# A helical minibinder against a bacterial DUF4440 protein

A tryptophan, set in a helix beside two glutamates, was the bulkiest residue of the site on this bacterial DUF4440 domain-containing protein. Nearby strands and loops supplied histidines, a methionine and a tyrosine.

Target sequence: MTLPNWPTSAPEDEILALSLAKFGWKTSGDIDCVEELFDDELHFVHITGHVSSKREWIDELRSGRFVYETIEPKGASVAMKDGEAVLTGRAVFTVRMGEHRGVYRLQFTETYVWKGGAWKLRELLTSTY

Starting binder, 89 residues: MEEFEKFLEEAIKYLEKQKKRFEKEEDQALYFEILFLLVKLKDILKEIKKRHHFSEEFYERLEGIKRHFYLLEDEIERRLRRERERERD

This is the structural model for those sequences.
């Protein structure tokens, strides 16, 4: 996928598409694309309040300790504020850790910033619904 | 380092107990958060036992693991408190 070089006339549509592409990369194991999307200052807040950095989360994915099997989107919306894009949405995640498999119903907030000619994911907040 | 090693052993023991408790819950979010941290704790305990030198970055990683454990422990204990209160009714 080619990321846009600047905010366009439809940045909300770009962010929706980028978030969906991210789900596809996660489930296909295309971790290089996931890593490229993540801002170096990524602040990933898990449902417990624990925070993972970009390096920590990418390591979890590359090692195979955490595997996304399926992600079923359940809707999302985007708001633009002060040059940042904030996506809120829901999805059902089927994940695997070793031999254990389970289902998460997650509500998430994704904050994207424009850096170096591309949108980068800087913050990801999650909770259950 | 002995202090961190003891912490990790105790945290693993606690989480193994709680894993068994939550693995049959309908809402499996806590079960998977427990599994997630257990893997990290066991991996880092193996690193400690193999290594003779520890960087400042490694100690920072250990402190992050402690914070993660306390957050998860707090969430687990809140859930268990709610269950005890329901049983009294």
């Amino acid at each position: 996928m080619t990321l846009p070089n600047w905010p366009t006339s439809a940045p909300e549509d770009e962010i929706l598409a980028l978030s969906l592409a991210k789900f596809g990369w996660k489930t296909s194991g295309d971790i290089d694309c996931v890593e490229e999307l993540f801002d170096d200052e990524l602040h990933f807040v898990h449902i417990t309040g624990h925070v993972s950095s970009k390096r920590e989360w990418i390591d979890e994915l590359r090692s195979g300790r955490f595997v996304y099997e399926t992600i079923e989107p359940k809707g999302a919306s985007v708001a633009m504020k002060d040059g940042e894009a904030v996506l809120t949405g829901r999805a059902v995640f089927t994940v695997r850790m070793g031999e254990h498999r389970g289902v998460y119903r997650l509500q998430f907030t994704e904050t994207y910033v424009w850096k170096g000619g591309a949108w980068k994911l800087r913050e990801l907040l999650t909770s259950t619904y | 380092m002995e202090e961190f090693e003891k912490f990790l052993e105790e945290a693993i023991k606690y989480l193994e107990k709680q894993k068994k408790r939550f693995e049959k819950e309908e809402d499996q979010a806590l079960y998977f958060e427990i599994l997630f941290l257990l893997v990290k704790l066991k991996d880092i305990l193996k690193e400690i036992k193999k290594r003779h030198h520890f960087s400042e970055e490694f100690y920072e990683r250990l402190e992050g693991i402690k914070r993660h454990f306390y957050l998860l422990e707090d969430e687990i204990e809140r859930r268990l408190r709610r269950e005890r209160e329901r049983e009294r009714d």

All structures and outcomes here came from computation, and none was measured in an experiment. The binder initially met the target mainly through its second helix, with help from its third. Each step applied one or more swaps to the baseline, the best design up to that point. Swaps always refer to binder residues.

## The second helix and the loop before it

Step 1, Q28->S/V39->E/K40->Y, was expected to reduce affinity. In the starting binder, loop residue Q28 had grazed target G102, while V39 and K40 on the second helix lay against target R65 and E60. The variant could not be placed reliably. Removing a positive charge near E60 may have hurt, but the swaps could not be judged separately.

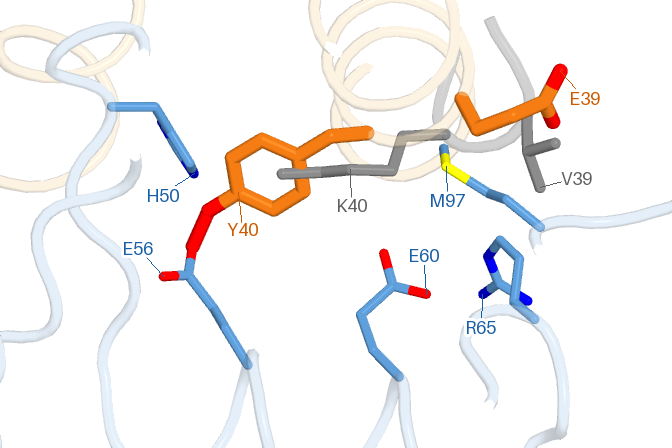
K40->Y and V39->E near target E56, E60 and R65, with old side chains in gray, new ones in orange and target residues in blue. Throughout, dashed lines are the polar contacts of just the one model drawn; the text counts only contacts that most of the models share.

In step 2, F32->G lowered the expected affinity. The binder's F32 ring had rested against target M97, R101, G102 and Y104, and with glycine no dependable pose emerged. Glycine offers no side chain to bury and also tends to loosen a helix, so either loss could have contributed. F32 was retained.

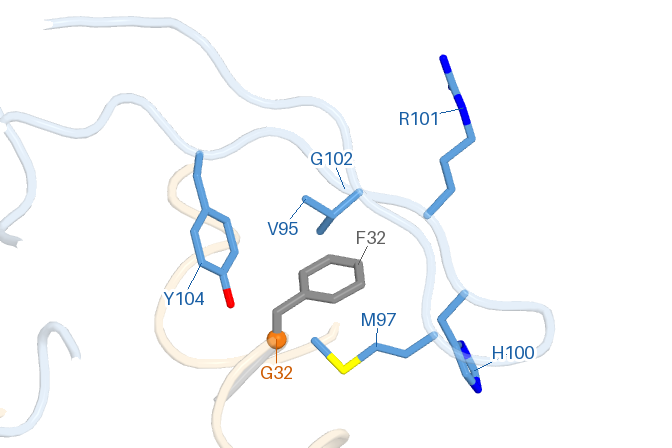
F32->G, with the variant laid onto the earlier pose beside target M97, R101, G102 and Y104.

## The target histidines H100 and H50

Step 3 combined L35->W/H68->Q/L71->K and was predicted to reduce affinity. Binder L35 had touched target H100 from the second helix, while H68 and L71 on the third helix both leaned on target H50. The variant's position was uncertain, leaving open whether the added bulk at 35 or the altered surface facing H50 was responsible.

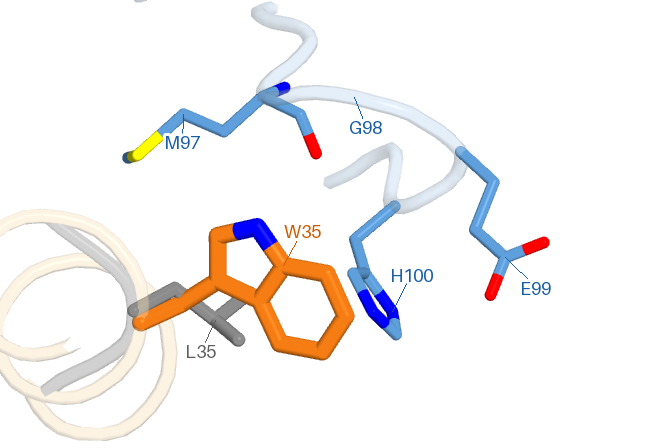
L35->W, with the variant overlaid on the earlier pose near target M97, G98, E99 and H100.

A reduction in affinity was also expected from H68->S, tried alone in step 4. The binder's histidine had lain against target H50, whereas the serine variant had no trustworthy placement. Serine is polar but short, and probably could not replace the broad surface that one imidazole ring offers another.

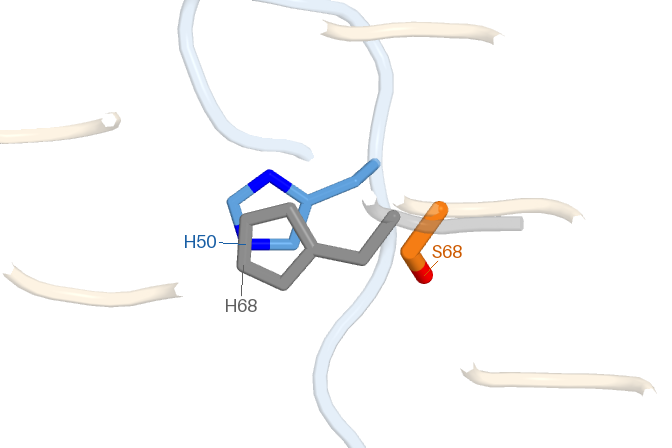
H68->S beside target H50.

Step 5 made the single swap L35->Y, which was expected to reduce affinity. Leucine had contacted target H100, but no clear binding mode was found with tyrosine. Together with the tryptophan in step 3, this suggested limited room for a large aromatic side chain at position 35. The starting design remained the baseline.

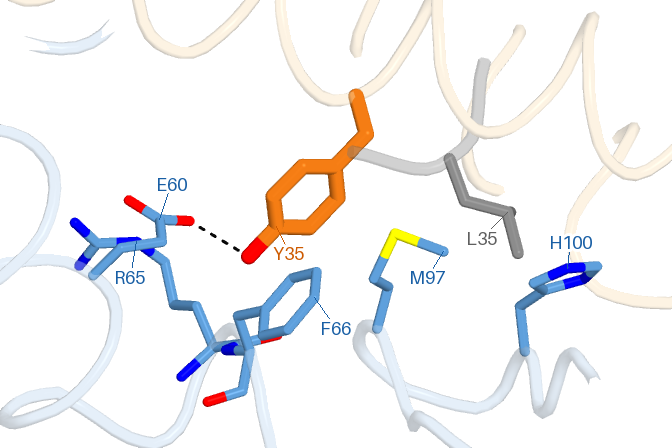
L35->Y with target R65, F66, M97 and H100.

## From the I47 loop to M97 and Y104

Step 6, A29->I, was expected to enhance affinity greatly and became the baseline. At the start of the second helix, alanine had reached only target T128, while isoleucine also met I47 and T48. The binder shifted, bringing its F32 against target I47 and F66 and its K40 into a salt bridge with target E60. Binder F32, E33 and L71 lost touch with target G102, I47 and H50, respectively. The larger nonpolar side chain plausibly filled space beside the loop, although the repositioning may also have contributed.

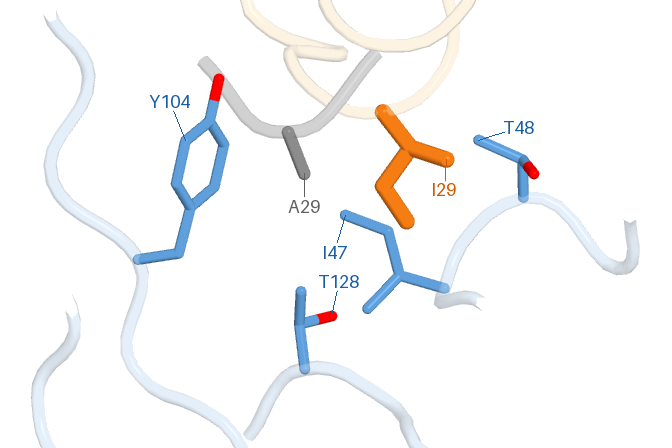
A29->I among target I47, T48, Y104 and T128.

With L35->V in step 7, predicted affinity rose, and the swap was carried forward. Leucine and valine both touched target M97 and H100 in this pose, so the contacts did not explain the gain. A more compact side chain may have fitted with less crowding, consistent with the earlier aromatic variants.

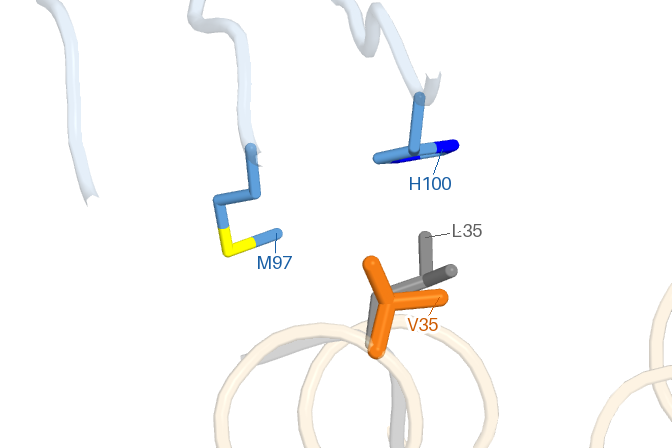
L35->V next to target M97 and H100.

Step 8 introduced I29->A/Y31->F/V39->R, all on the second helix, and was expected to enhance affinity. It became the new baseline. The restored A29 met target Y104, whereas isoleucine had met I47, T48 and T128. F31 kept the tyrosine's contact with target H100. R39 lay against target R65 as valine had, though it now brought like charges close together.

The pose shifted again. Binder K19 gained a hydrogen bond to target H100, and binder D27 settled against target Y104 while hydrogen bonding to the backbone of R105. In exchange, binder F32 left target T48 and F66, and binder F36 left M97. The new polar contacts may have outweighed those losses, but no individual swap could be credited.

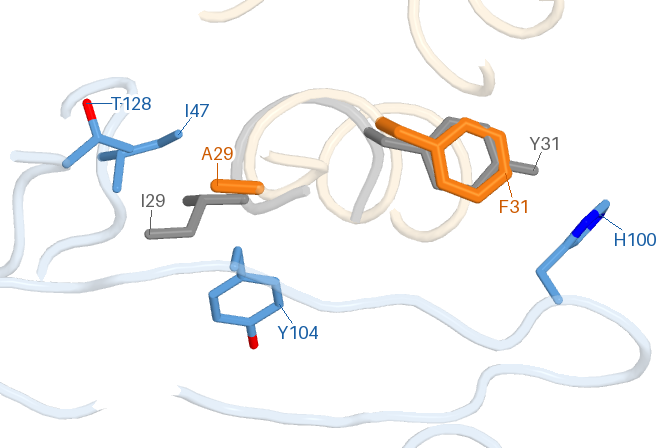
I29->A and Y31->F, with the old binder laid onto the new pose near target I47, H100, Y104 and T128.

## H50 and the helix around W57

In step 9, H68->L was expected to reduce affinity sharply. Binder H68 had still rested on target H50, and the leucine variant could not be positioned with confidence. Since both a small polar residue and a larger aliphatic one had fallen short here, the position seemed to favor histidine's combination of flat shape and polarity.

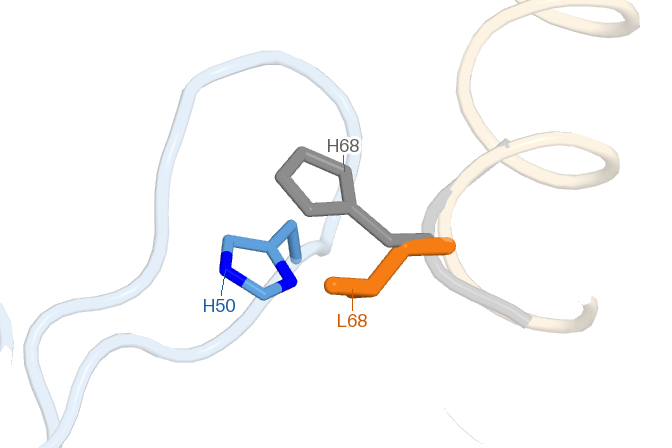
H68->L, with the variant superimposed on the earlier pose beside target H50.

Expected affinity was essentially unchanged by F36->W in step 10. Binder F36 had contacted target H46, E56, W57 and E60. Tryptophan kept these, reached H50 and M97, and hydrogen bonded to E60. Elsewhere, binder L30 met target I47 and binder Q28 left G102. The site evidently had room for the larger ring, but the added contacts brought no clear advantage, and the baseline kept phenylalanine.

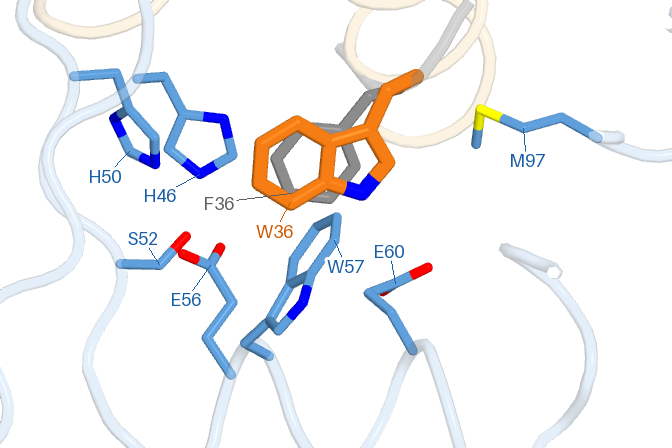
F36->W among target H46, H50, E56, W57, E60 and M97.

Step 11, V35->A/F36->H/R39->Q, brought a large predicted loss of affinity. A35 held on to target H100 but lost M97. H36 lay against target F66 and M97, away from the W57 patch that phenylalanine had covered, and Q39 had no lasting partner in place of R65.

As the binder moved, its E33 hydrogen bonded to target Y104 and its E57 paired with target R55, but its D27 and Q28 lost contacts with Y104, R105 and G102. Reduced nonpolar surface along the helix was a plausible cause, though no swap was isolated.

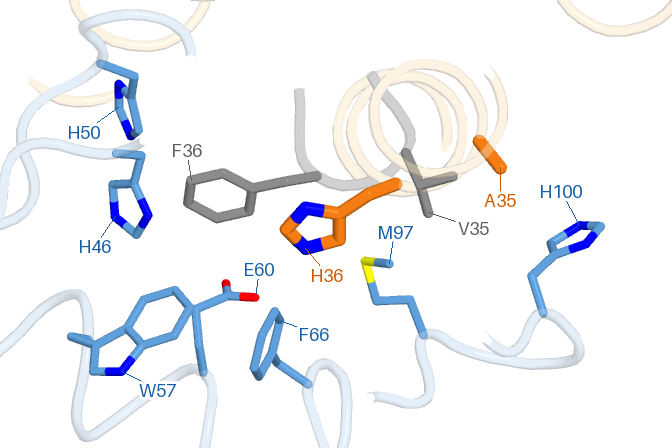
F36->H and V35->A with target H46, W57, F66, M97 and H100.

## The edge formed by H46, I47 and T48

L72->E, in step 12, was expected to leave affinity about the same. On the third helix, leucine had only brushed target T48. Glutamate made fuller contact with it, while binder Q28 lost its contact with target G102. This peripheral position appeared to tolerate either a nonpolar or a charged side chain, and the swap was not adopted.

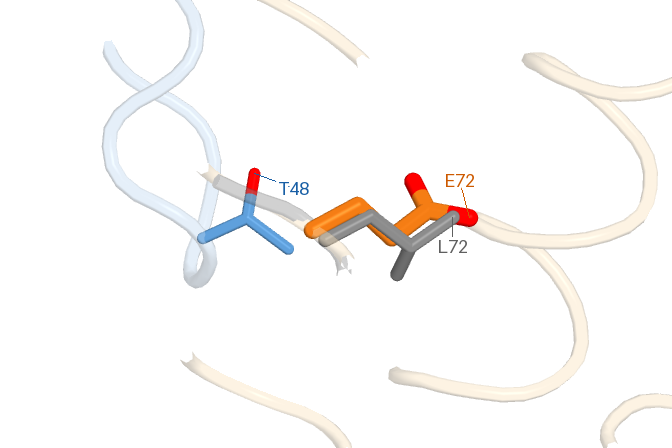
L72->E beside target T48.

Step 13 tried E33->M, which was expected to reduce affinity substantially. Binder E33, on the second helix, had lain against target H46, I47 and T48 and hydrogen bonded to H46. Methionine kept the same neighbors without that bond. Binder F36 also exchanged target H46 for M97, and the binder's loop lost its links to R105 and G102. The carboxylate therefore seemed to hold the helix in a way that a nonpolar chain of similar length could not.

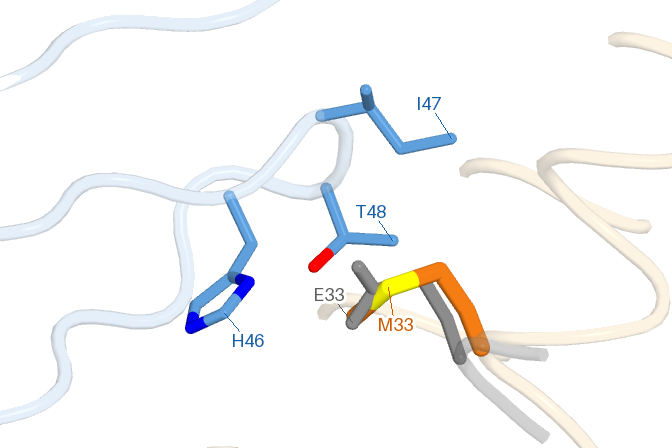
E33->M against target H46, I47 and T48.

For E33->L/R39->D/R79->D in step 14, the prediction was a steep fall in affinity. Binder E33 and third-helix R79 had hydrogen bonded to target H46 and T128, and R39 had sat near target R65. No reliable complex was obtained. Aspartate at 39 might have suited R65 electrostatically, but any such benefit was hidden. The loss of E33 was a likely contributor, given step 13.

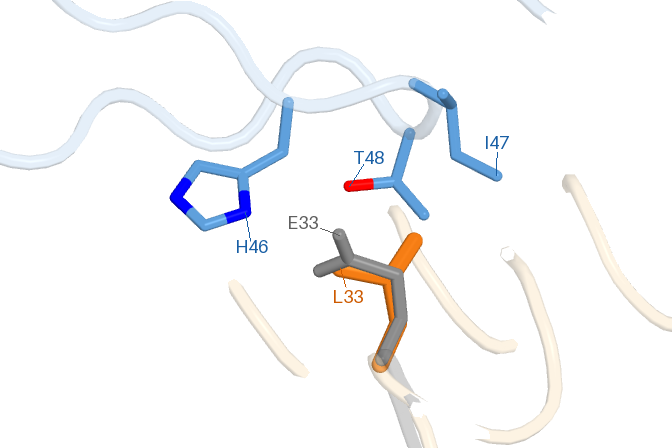
E33->L, with the variant laid onto the earlier pose at target H46, I47 and T48.

## The strands from M97 to R105

Step 15, V35->T, made little difference to expected affinity. Threonine kept valine's contact with target M97 but not with H100. Binder K19 lost its hydrogen bond to H100, and binder Q28 lost its G102 contact and a bond to the target's V103 backbone. Those losses did not account for the neutral result, but threonine's valine-like shape may have been sufficient. Valine stayed in the baseline.

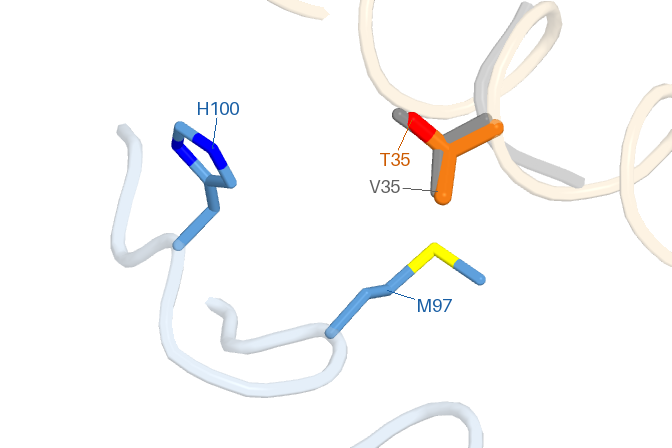
V35->T near target M97 and H100.

In step 16, Q28->F/K40->A/R79->E was expected to reduce affinity greatly. Binder Q28 had touched target G102 and bonded to the V103 backbone through both its main chain and its side chain. K40 had formed a salt bridge with target E56, and R79 a hydrogen bond with T128. The variant's placement was unresolved. Phenylalanine and alanine cannot make those polar side-chain interactions, and glutamate reversed the charge at 79, so any of the swaps could have contributed.

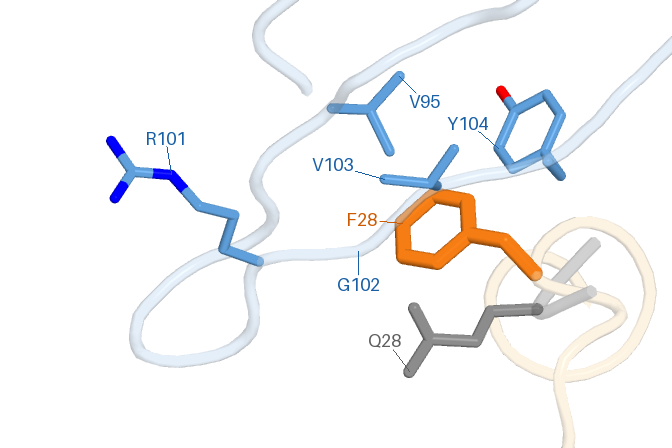
Q28->F, with the variant overlaid on the earlier pose near target G102, V103 and Y104.

## The surfaces facing binder F36, H68 and F32

Step 17 joined F36->W/H68->R/L71->K, and predicted affinity dropped markedly. W36 retained most of phenylalanine's neighbors, added target H50 and M97, and bonded to E60. R68 kept histidine's contact with target H50, adding a hydrogen bond to it and a salt bridge with E56. K71 only skimmed target G49, whereas leucine had rested on H50.

The shifted binder brought F32 to target T48 and F66 and R39 to G98, but its loop lost contacts with G102, Y104 and R105. Because W36 alone had been neutral, the cost probably came from the third-helix swaps or their combination with it.

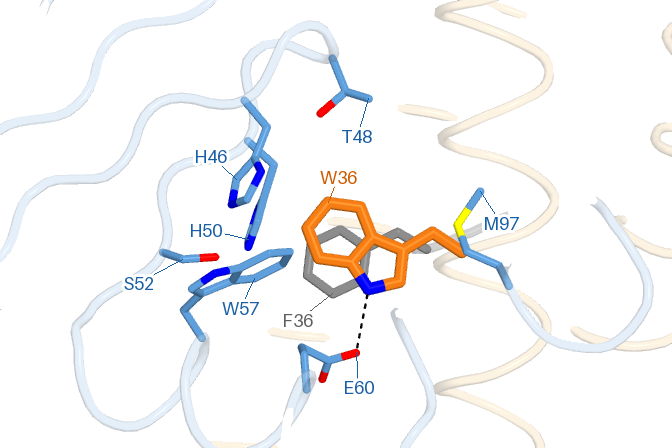
F36->W with target H46, H50, W57, E60 and M97.

Step 18, D27->Q/F32->K/F36->H, was expected to reduce affinity severely. Binder D27 had engaged target Y104 and the R105 backbone, F32 had nestled among V95, M97, H100, R101, G102 and Y104, and F36 had covered the W57 patch. No convincing pose remained. Placing a charged lysine in the largely nonpolar space around F32 was probably costly, though its effect could not be separated from the others.

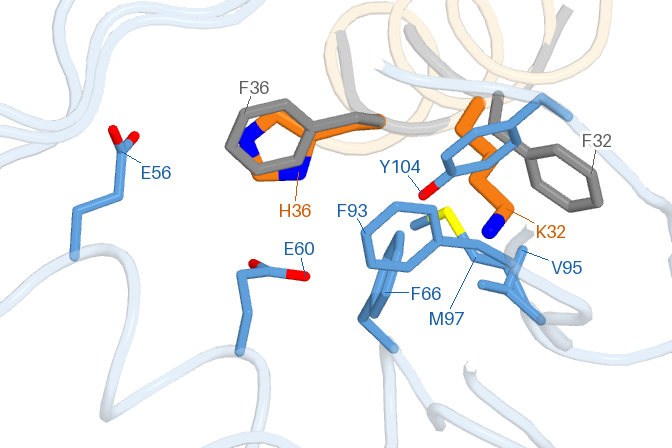
F36->H and F32->K, with the variant laid onto the earlier pose near target E60, V95, M97 and Y104.

## The interface as a whole

The best design was the baseline from step 8. It differed from the start by Y31->F/L35->V/V39->R, had a confidently modelled interface, and was expected to have much higher affinity.

Final sequence: MEEFEKFLEEAIKYLEKQKKRFEKEEDQALFFEIVFLLRKLKDILKEIKKRHHFSEEFYERLEGIKRHFYLLEDEIERRLRRERERERD

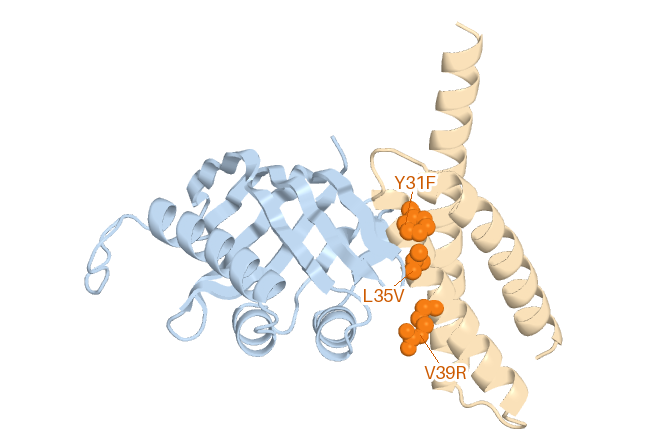
The whole final complex, with the target in pale blue, the binder in pale orange and side chains that differ from the start as orange spheres.

The predictions favored an interface carried by the binder's second helix. They preferred phenylalanine at 32 against target M97 and Y104, glutamate at 33 bonded to target H46, and a compact branched residue at 35, either valine or threonine. Position 36 accepted phenylalanine or tryptophan against target W57, and on the third helix histidine at 68 best suited target H50. Isoleucine at 29 helped in one pose, although the best design used alanine in another.

Polar contacts from binder K19, D27, Q28, K40 and R79 surrounded this core, but their individual worth was not isolated. The predictions argued against glycine at 32, nonpolar replacements at 33, large aromatics at 35, and serine or leucine at 68. Extra contacts alone were no guarantee of higher predicted affinity, and variants that broke the bond between binder D27 and the target's R105 backbone fared poorly.